# Side-chain substitutions in a minibinder against a Paenibacillus acetyltransferase

The target is an acetyltransferase (GNAT) family protein from Paenibacillus.

Target sequence: MSKHTLPIRIEPMLSNHIPAVSQLLALGFIAKFQTRAHLTDHELAYFFQQLLSLYPLGPQSHRLVALQEGVVIGTMCLMWKHPDQTPIKHGFPALKSFRPLSKWTVLKLLVGLQALEHKPSDNECYISDITVHPEYRGKGAGTCLLQYAMQIVFREPSLQVLSLHVSKKNRRAEQLYEQLNFRKHSTLTNFASGLLFKEPLWHYMLLHVKTTTDV

Starting binder: MVKIKVSDNETLQIEKNKSAKKEMYNLFLFRKDESGKLSQMAFLITPEEVEEVLKDGDYKKYYEEFDK

Folding the sequences together gives this model.
């Protein structure tokens, strides 16, 4: 086996994974929006660490980690509706929880991230974020994460499609998703993302894991 | 792609690795725990190892690694 390749393990995030996941979320944010929102890399990771530690995901969101030799090398968050549950709305986090970060910067981040939220349809599993550490890209972790997501859709009777948004500027990611049989469904403008993060144009892509005849 | 149900809670899937320079395959193991949460382990295997899994049913070593 070559270094920095398989085997790779995918499992639900545990609390001891949060520091590594926070660093990955910061890297993914910077890559996605080409900005640090006026924070250092460390400060942005701290923002995500506070967010993850203090504001646990609702029951419709599931964060996964990719591990290689015990090291967190990637993360993905999936969202889908549970048939017996209503969506949970979280209140706005207390800004003091992010000290010593500027309250204006924290507010901008929280508002911008909330404006990016997508509500999945009844048959949809949505990938809200997916990040592989730059040093581990091209080594199979992304494929492993996406295969995990496809298996979720396959196993869940109410789900039929896997979905995501990709920036119109990110042709490399778009091409990778097309190779995995995702297809563009629509293109949309996110005004808040354009204003706050300078990224207004997104492709909404779908992968039909099941046929319409499968119940 | 080949899918095998190993048990009620465990499945195995083999597909060709499209990124590798040599002919290699991805082996995905999936396991659902008692609370219903899904875990995955993935290996890069050779064509010979694919034959061991498919013809000889020799896949326990991969689940042993998953158990660690």
């Amino acid at each position: 086996m070559s270094k920095h390749t398989l085997p790779i393990r995918i499992e639900p995030m545990l609390s001891n994974h949060i520091p590594a996941v926070s660093q990955l979320l910061a890297l993914g944010f910077i890559a996605k929006f080409q900005t640090r929102a006026h924070l250092t890399d460390h400060e942005l990771a701290y923002f995500f660490q506070q967010l993850l530690s203090l504001y646990p995901l609702g029951p419709q969101s599931h964060r996964l980690v990719a591990l290689q030799e015990g090291v967190v090398i990637g993360t993905m968050c999936l969202m889908w509706k549970h048939p017996d549950q209503t969506p949970i709305k979280h209140g706005f986090p207390a800004l003091k929880s992010f000290r010593p970060l500027s309250k204006w910067t924290v507010l901008k981040l929280l508002v911008g991230l909330q404006a990016l939220e997508h509500k999945p349809s009844d048959n949809e599993c949505y990938i809200s974020d997916i990040t592989v550490h730059p040093e581990y890209r091209g080594k199979g972790a992304g494929t492993c994460l996406l295969q995990y997501a496809m298996q979720i859709v396959f196993r869940e009777p109410s789900l039929q499609v896997l979905s995501l948004h990709v920036s119109k500027k990110n042709r490399r990611a778009e091409q990778l998703y097309e190779q995995l049989n995702f297809r563009k469904h629509s293109t949309l403008t996110n005004f808040a993302s354009g204003l706050l993060f300078k990224e207004p144009l997104w492709h909404y892509m779908l992968l039909h894991v099941k046929t319409t005849t499968d119940v | 792609m080949v899918k095998i149900k190993v048990s009620d809670n465990e499945t195995l899937q083999i597909e060709k690795n499209k990124s590798a320079k040599k002919e290699m395959y991805n082996l995905f193991l999936f396991r659902k725990d008692e609370s219903g949460k899904l875990s995955q382990m993935a290996f890069l295997i050779t064509p010979e190892e694919v034959e061991e899994v498919l013809k000889d049913g020799d896949y326990k070593k991969y689940y042993e690694e998953f158990d660690k």

All structures and binding effects here were computed, and none has been tested by experiment.

Round 1. N26L, S39G and F43H together made predicted binding much weaker than that of the starting binder, the first template. Leu26 settled against the target's Gly140 and Thr143, and His43 kept the contact with target Pro7. However, Gly39 lost serine's light contacts, and neighboring binder Leu38 lost its backbone hydrogen bond to target Tyr148 and its contact with Ile152. A flexible glycine may have loosened this fourth binder strand, though no substitution was tested separately.

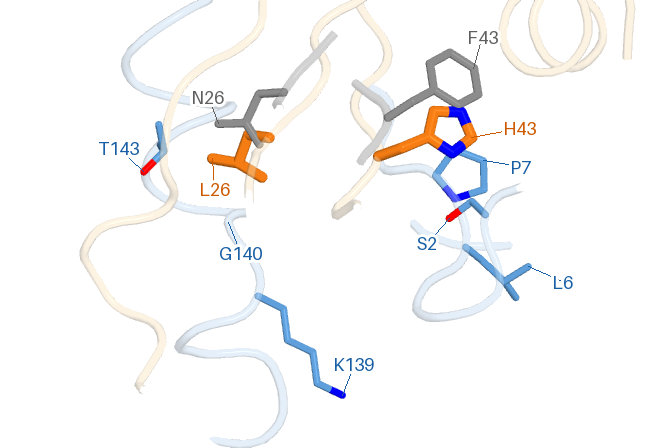
N26L and F43H near target Pro7, Gly140 and Thr143, with old side chains in gray, new ones in orange and target residues in blue. Here and below, any dashes link polar atoms that lie close in one sampled model; some don't hold up in repeat predictions, and the text doesn't count them.

Round 2. With K37E alone, predicted binding was far weaker. Lys37, on the fourth strand, had rested against the target's Pro12, whereas glutamate only grazed Pro12 and Arg155. Lysine's long hydrocarbon stem can cover a proline ring, so losing that contact may have mattered.

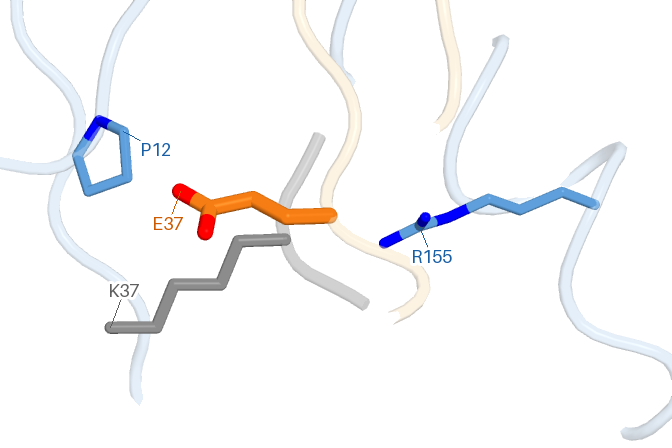
K37E beside target Pro12 and Arg155.

Round 3. Combining Q40Y, L44F and F66Q weakened predicted binding greatly, and the complex could not be modeled reliably. In the template, Gln40 had paired backbone to backbone with target Ile10, lain against Ile10 and Tyr148, and hydrogen-bonded to the backbone of Cys144 and Tyr148. Phe66 had bonded to target Arg9 through its backbone, while Leu44 had no lasting contact. Tyrosine may have been too bulky for position 40, but the other substitutions could also have been responsible.

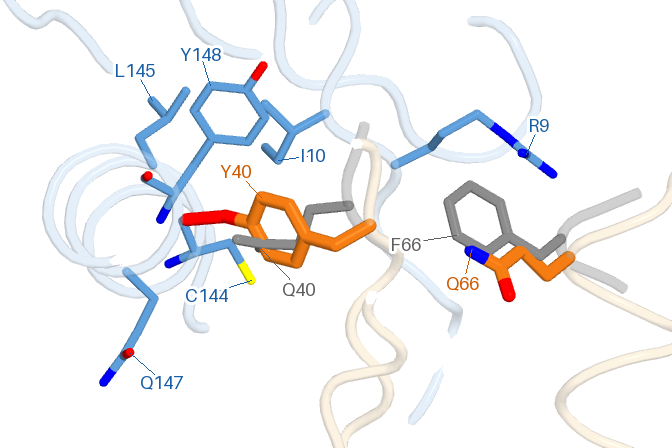
Q40Y and F66Q with target Arg9, Ile10, Cys144 and Tyr148.

Round 4. K32E gave stronger predicted binding. Lys32, on the binder's third strand, had held a positive charge close to the target's positive Arg155. Glutamate instead lay against that arginine and formed a salt bridge with it, so the gain probably came from turning repulsion into attraction. This variant became the template.

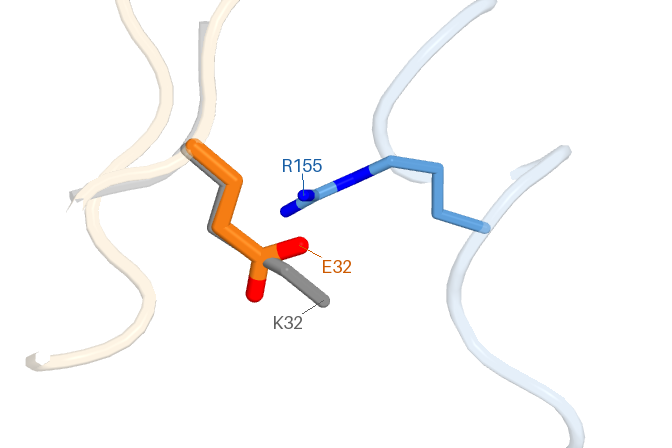
K32E beside target Arg155.

Round 5. After K3F, E15T and A42M, predicted binding was about the same. Met42 preserved the backbone pairing with target Ile8 and reached Gly140 and Cys144, while binder Thr11 gained a hydrogen bond to Arg155. Against this, Thr15 lacked glutamate's hydrogen bond to target Gln147, binder Phe28 left Cys144, and binder Leu38 left Gln151. Phe3 remained peripheral. Gains and losses may have canceled, and the template was kept.

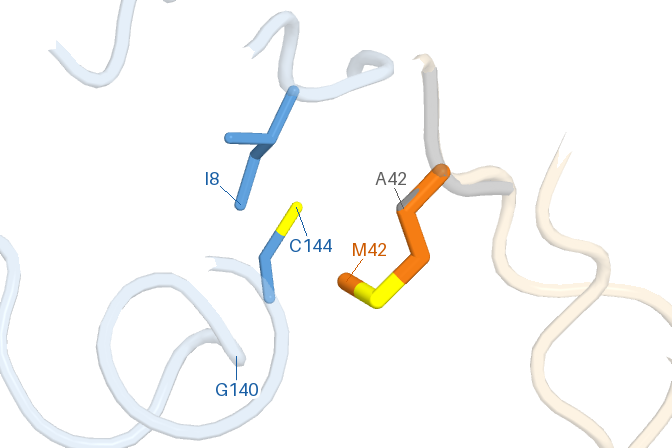
A42M with target Ile8, Gly140 and Cys144.

Round 6. F28I left predicted binding much weaker. On the third strand, Phe28 had spanned Cys144 and Gln147 of the target helix, but isoleucine reached only Gln147. A new contact between binder Phe43 and target Met1 did not compensate. Since round 5 had also lost the Cys144 contact without a net penalty, the problem may have been shape, with a branched side chain replacing a broad, flat ring.

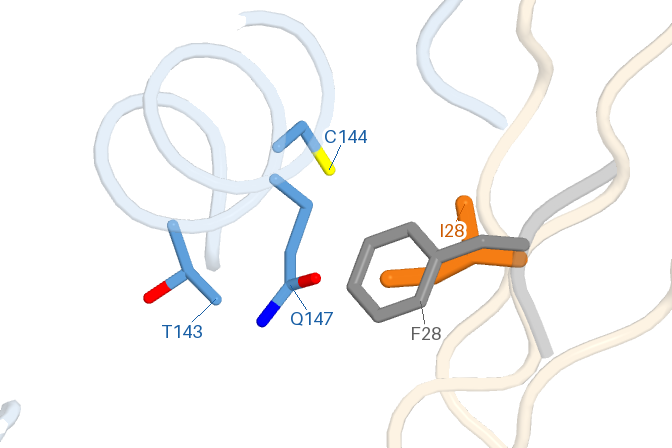
F28I facing target Thr143, Cys144 and Gln147.

Round 7. For M24F, predicted binding was far weaker, with no dependable placement of the binder. Met24 sat in a loop and had no persistent contact with the target, so the contacts did not explain the result. The rigid ring might have disturbed the binder's own structure.

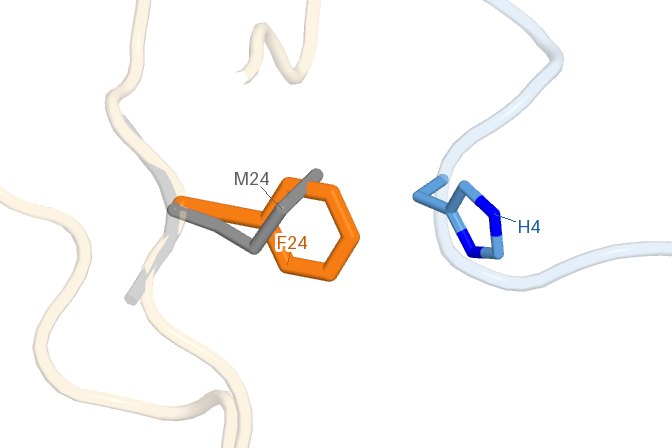
M24F near target His4, with the variant laid onto the template's pose.

Round 8. The set K3I, F30H and M41E sharply weakened predicted binding. Ile3 lost only faint contacts, and His30 met target Gln151 as phenylalanine had. Glu41, on the fourth strand, kept methionine's contacts with target Pro7 and Arg9 and even added a salt bridge to Arg9. These contacts offered no clear cause, although placing a charge against a nonpolar proline can cost more in lost hydration than a salt bridge repays.

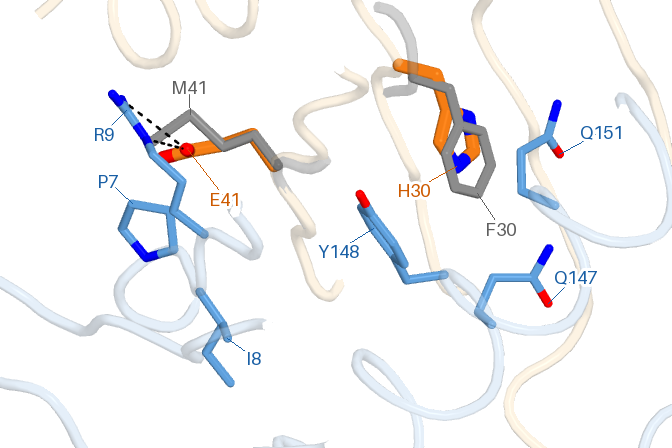
M41E and F30H with target Pro7, Arg9 and Gln151.

Round 9. S39A, E65Q and K68E produced much weaker predicted binding and a different pose. Gln65, in the binder's second helix, hydrogen-bonded to target Arg9, which glutamate had only brushed. Ala39 and Glu68 lost their predecessors' light contacts. With the whole binder repositioned, the new bond said little about the original fit, and no single substitution could be blamed.

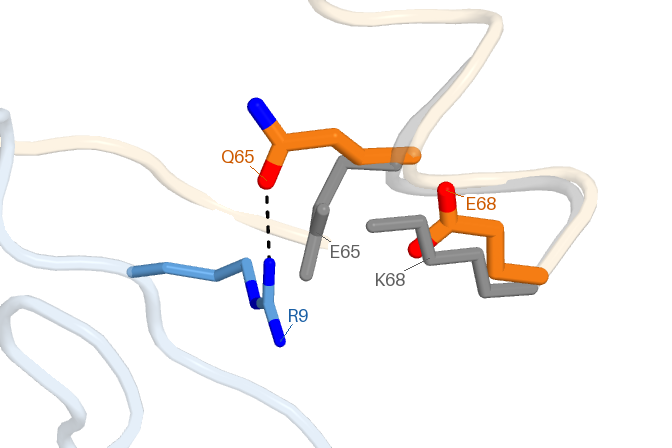
E65Q and K68E near target Arg9, with the old binder laid onto the new pose.

Round 10. T11S made no appreciable difference to predicted binding. On the binder's second strand, threonine and serine both just skimmed target Gln151, suggesting that threonine's extra methyl group contributed little. The template stayed as it was.

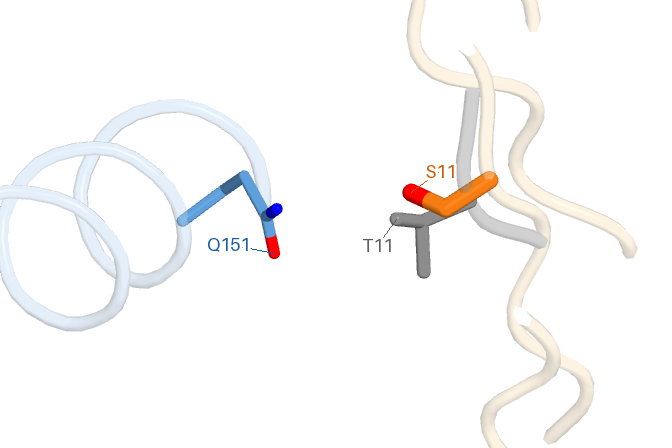
T11S beside target Gln151.

Round 11. With F30H, S39E and L44E, predicted binding was essentially unchanged. His30 again maintained the contact with target Gln151. Glu39 brought a negative charge near the target's Glu11, while Glu44 gained a contact with target Thr5, and these effects may have offset each other. The tolerance of His30 here suggested that it was not the sole cause of the loss in round 8. None of these substitutions was kept.

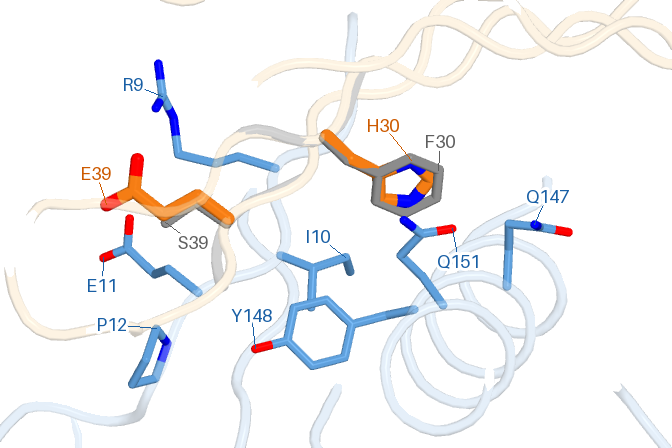
S39E and F30H with target Glu11, Pro12 and Gln151.

Round 12. E65L resulted in weaker predicted binding. Glu65 had only glancing contacts with target Pro7 and Arg9, whereas Leu65 formed a backbone hydrogen bond to Arg9, so the contacts alone did not account for the decline. Removing a negative charge near the arginine, as also happened in round 9, may have cost some longer-range attraction.

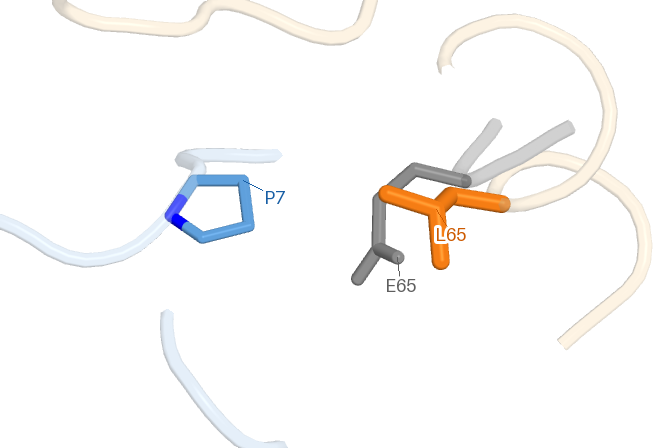
E65L near target Pro7.

Round 13. Under L38F, predicted binding became far weaker, and no reliable bound arrangement emerged. Leu38 had nestled among Tyr148, Gln151 and Ile152 on the target helix, with its backbone hydrogen-bonded to Tyr148. That hollow probably suited a compact aliphatic side chain better than a larger, rigid ring.

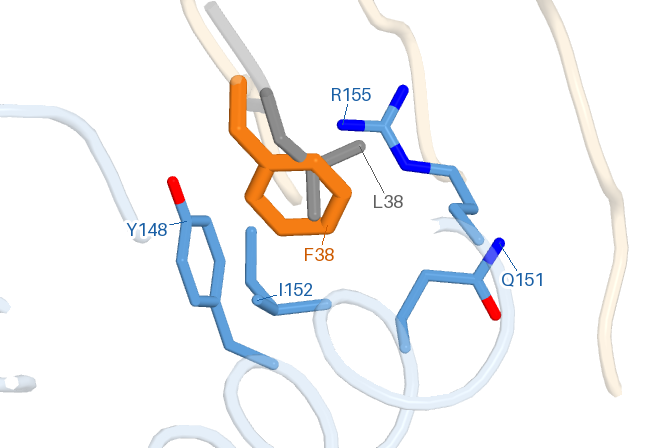
L38F with target Tyr148, Gln151, Ile152 and Arg155, the variant laid onto the template's pose.

Round 14. When F30L, K37E and L38F were combined, predicted binding was again much weaker. This time Phe38 could be placed, keeping Tyr148 and Ile152 but trading target Gln151 for Arg155. Leu30 still met Gln151, while Glu37 lost target Pro12. Binder Gln40 lost its hydrogen bond to the Tyr148 backbone, and binder Gln13 switched its bond from Gln147 to Gln151. Both K37E and L38F had been unfavorable alone, making them the likelier causes.

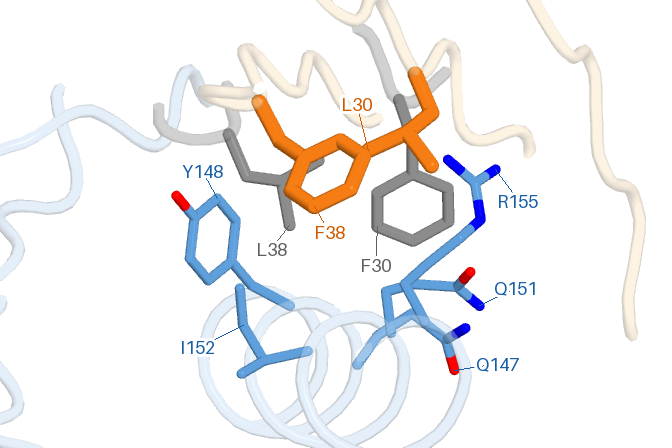
L38F and F30L against target Tyr148, Gln151, Ile152 and Arg155.

Round 15. E15Q, F28H and F43Y led to weaker predicted binding. Each preserved its contacts: Gln15 hydrogen-bonded to target Gln147, His28 lay against Cys144 and Gln147, and Tyr43 covered Pro7. Elsewhere, binder Ala42 reached Cys144 and binder Gln13 bonded to Gln151, but Lys37 slipped off target Pro12. That loss, or the smaller and more polar ring at position 28, may have contributed.

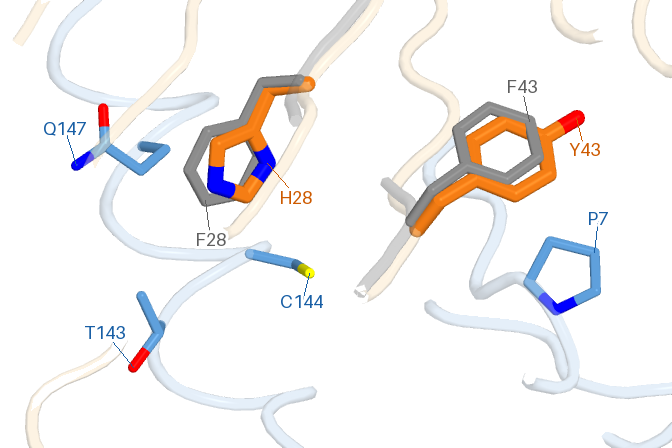
F28H and F43Y with target Pro7, Cys144 and Gln147.

Round 16. F28Y, K37E and Q40M together made predicted binding stronger. Met40 retained the backbone pairing with target Ile10 and exchanged glutamine's side-chain hydrogen bonds for nonpolar contact spanning Ile10, Cys144, Gln147 and Tyr148. Tyr28 stayed on Gln147 but left Cys144. Unlike in rounds 2 and 14, Glu37 held on to target Pro12. A flexible methionine filling the space between the target's strand and helix was a plausible source of the gain, but its effect was not isolated. All three substitutions entered the template.

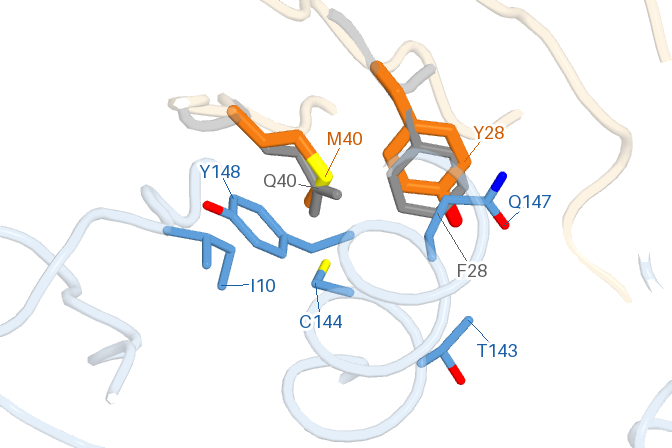
Q40M and F28Y with target Ile10, Cys144, Gln147 and Tyr148.

Round 17. Following K16L, predicted binding stayed about level. Neither lysine nor leucine at this second-strand position made sustained contact with the target, which probably explained the indifference. The substitution was not retained.

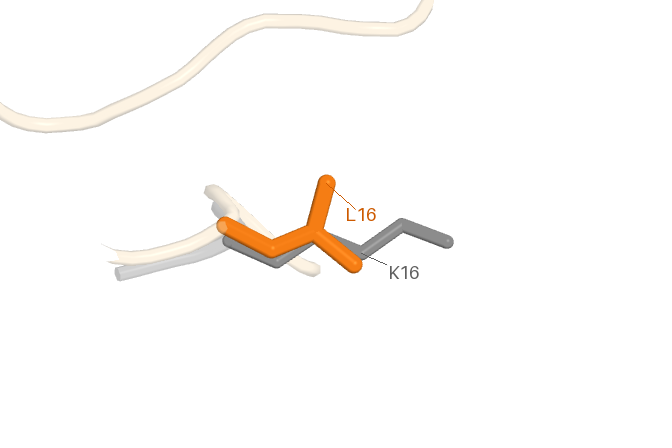
K16L, with no target residue close enough to be drawn.

The best design came from round 16 and carried F28Y, K32E, K37E and Q40M. Its predicted binding was stronger than the starting binder's, and its interface was modeled with confidence.

Final binder: MVKIKVSDNETLQIEKNKSAKKEMYNLYLFREDESGELSMMAFLITPEEVEEVLKDGDYKKYYEEFDK

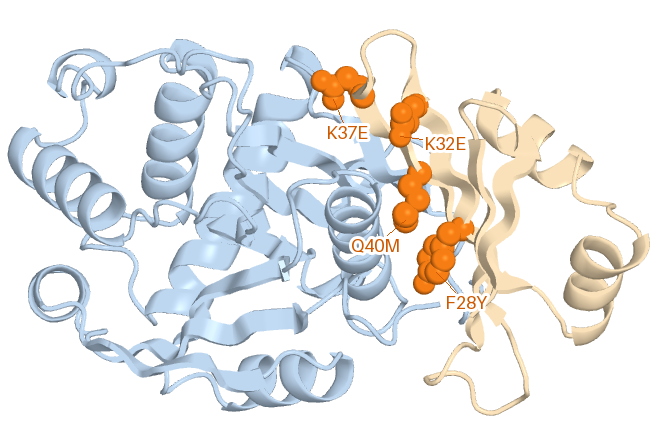
The final complex, with the target in pale blue, the binder in pale orange and side chains that differ from the start as orange spheres.

Against this target, the predictions favored a binder strand that paired through positions 40 and 42 with target Ile10 and Ile8, while presenting side chains to the neighboring helix. They favored leucine at 38 among Tyr148, Gln151 and Ile152, a large aromatic ring at 28 over Gln147, and glutamate at 32 opposite Arg155, the only improvement traced to a single substitution. Methionine suited position 40, at least alongside Tyr28 and Glu37. Binder Phe30 on Gln151, Met41 and Phe43 on Pro7, and backbone bonds from positions 65 and 66 to Arg9 completed the core contacts. At position 37, staying against Pro12 appeared to matter more than charge.

The predictions argued against lysine facing Arg155, phenylalanine at 38 or 24, isoleucine at 28, leucine at 65, and glutamate at 37 on its own. Tyrosine at 40, glutamate at 41 and glycine or alanine at 39 were also suspect, though each was tried only in combination.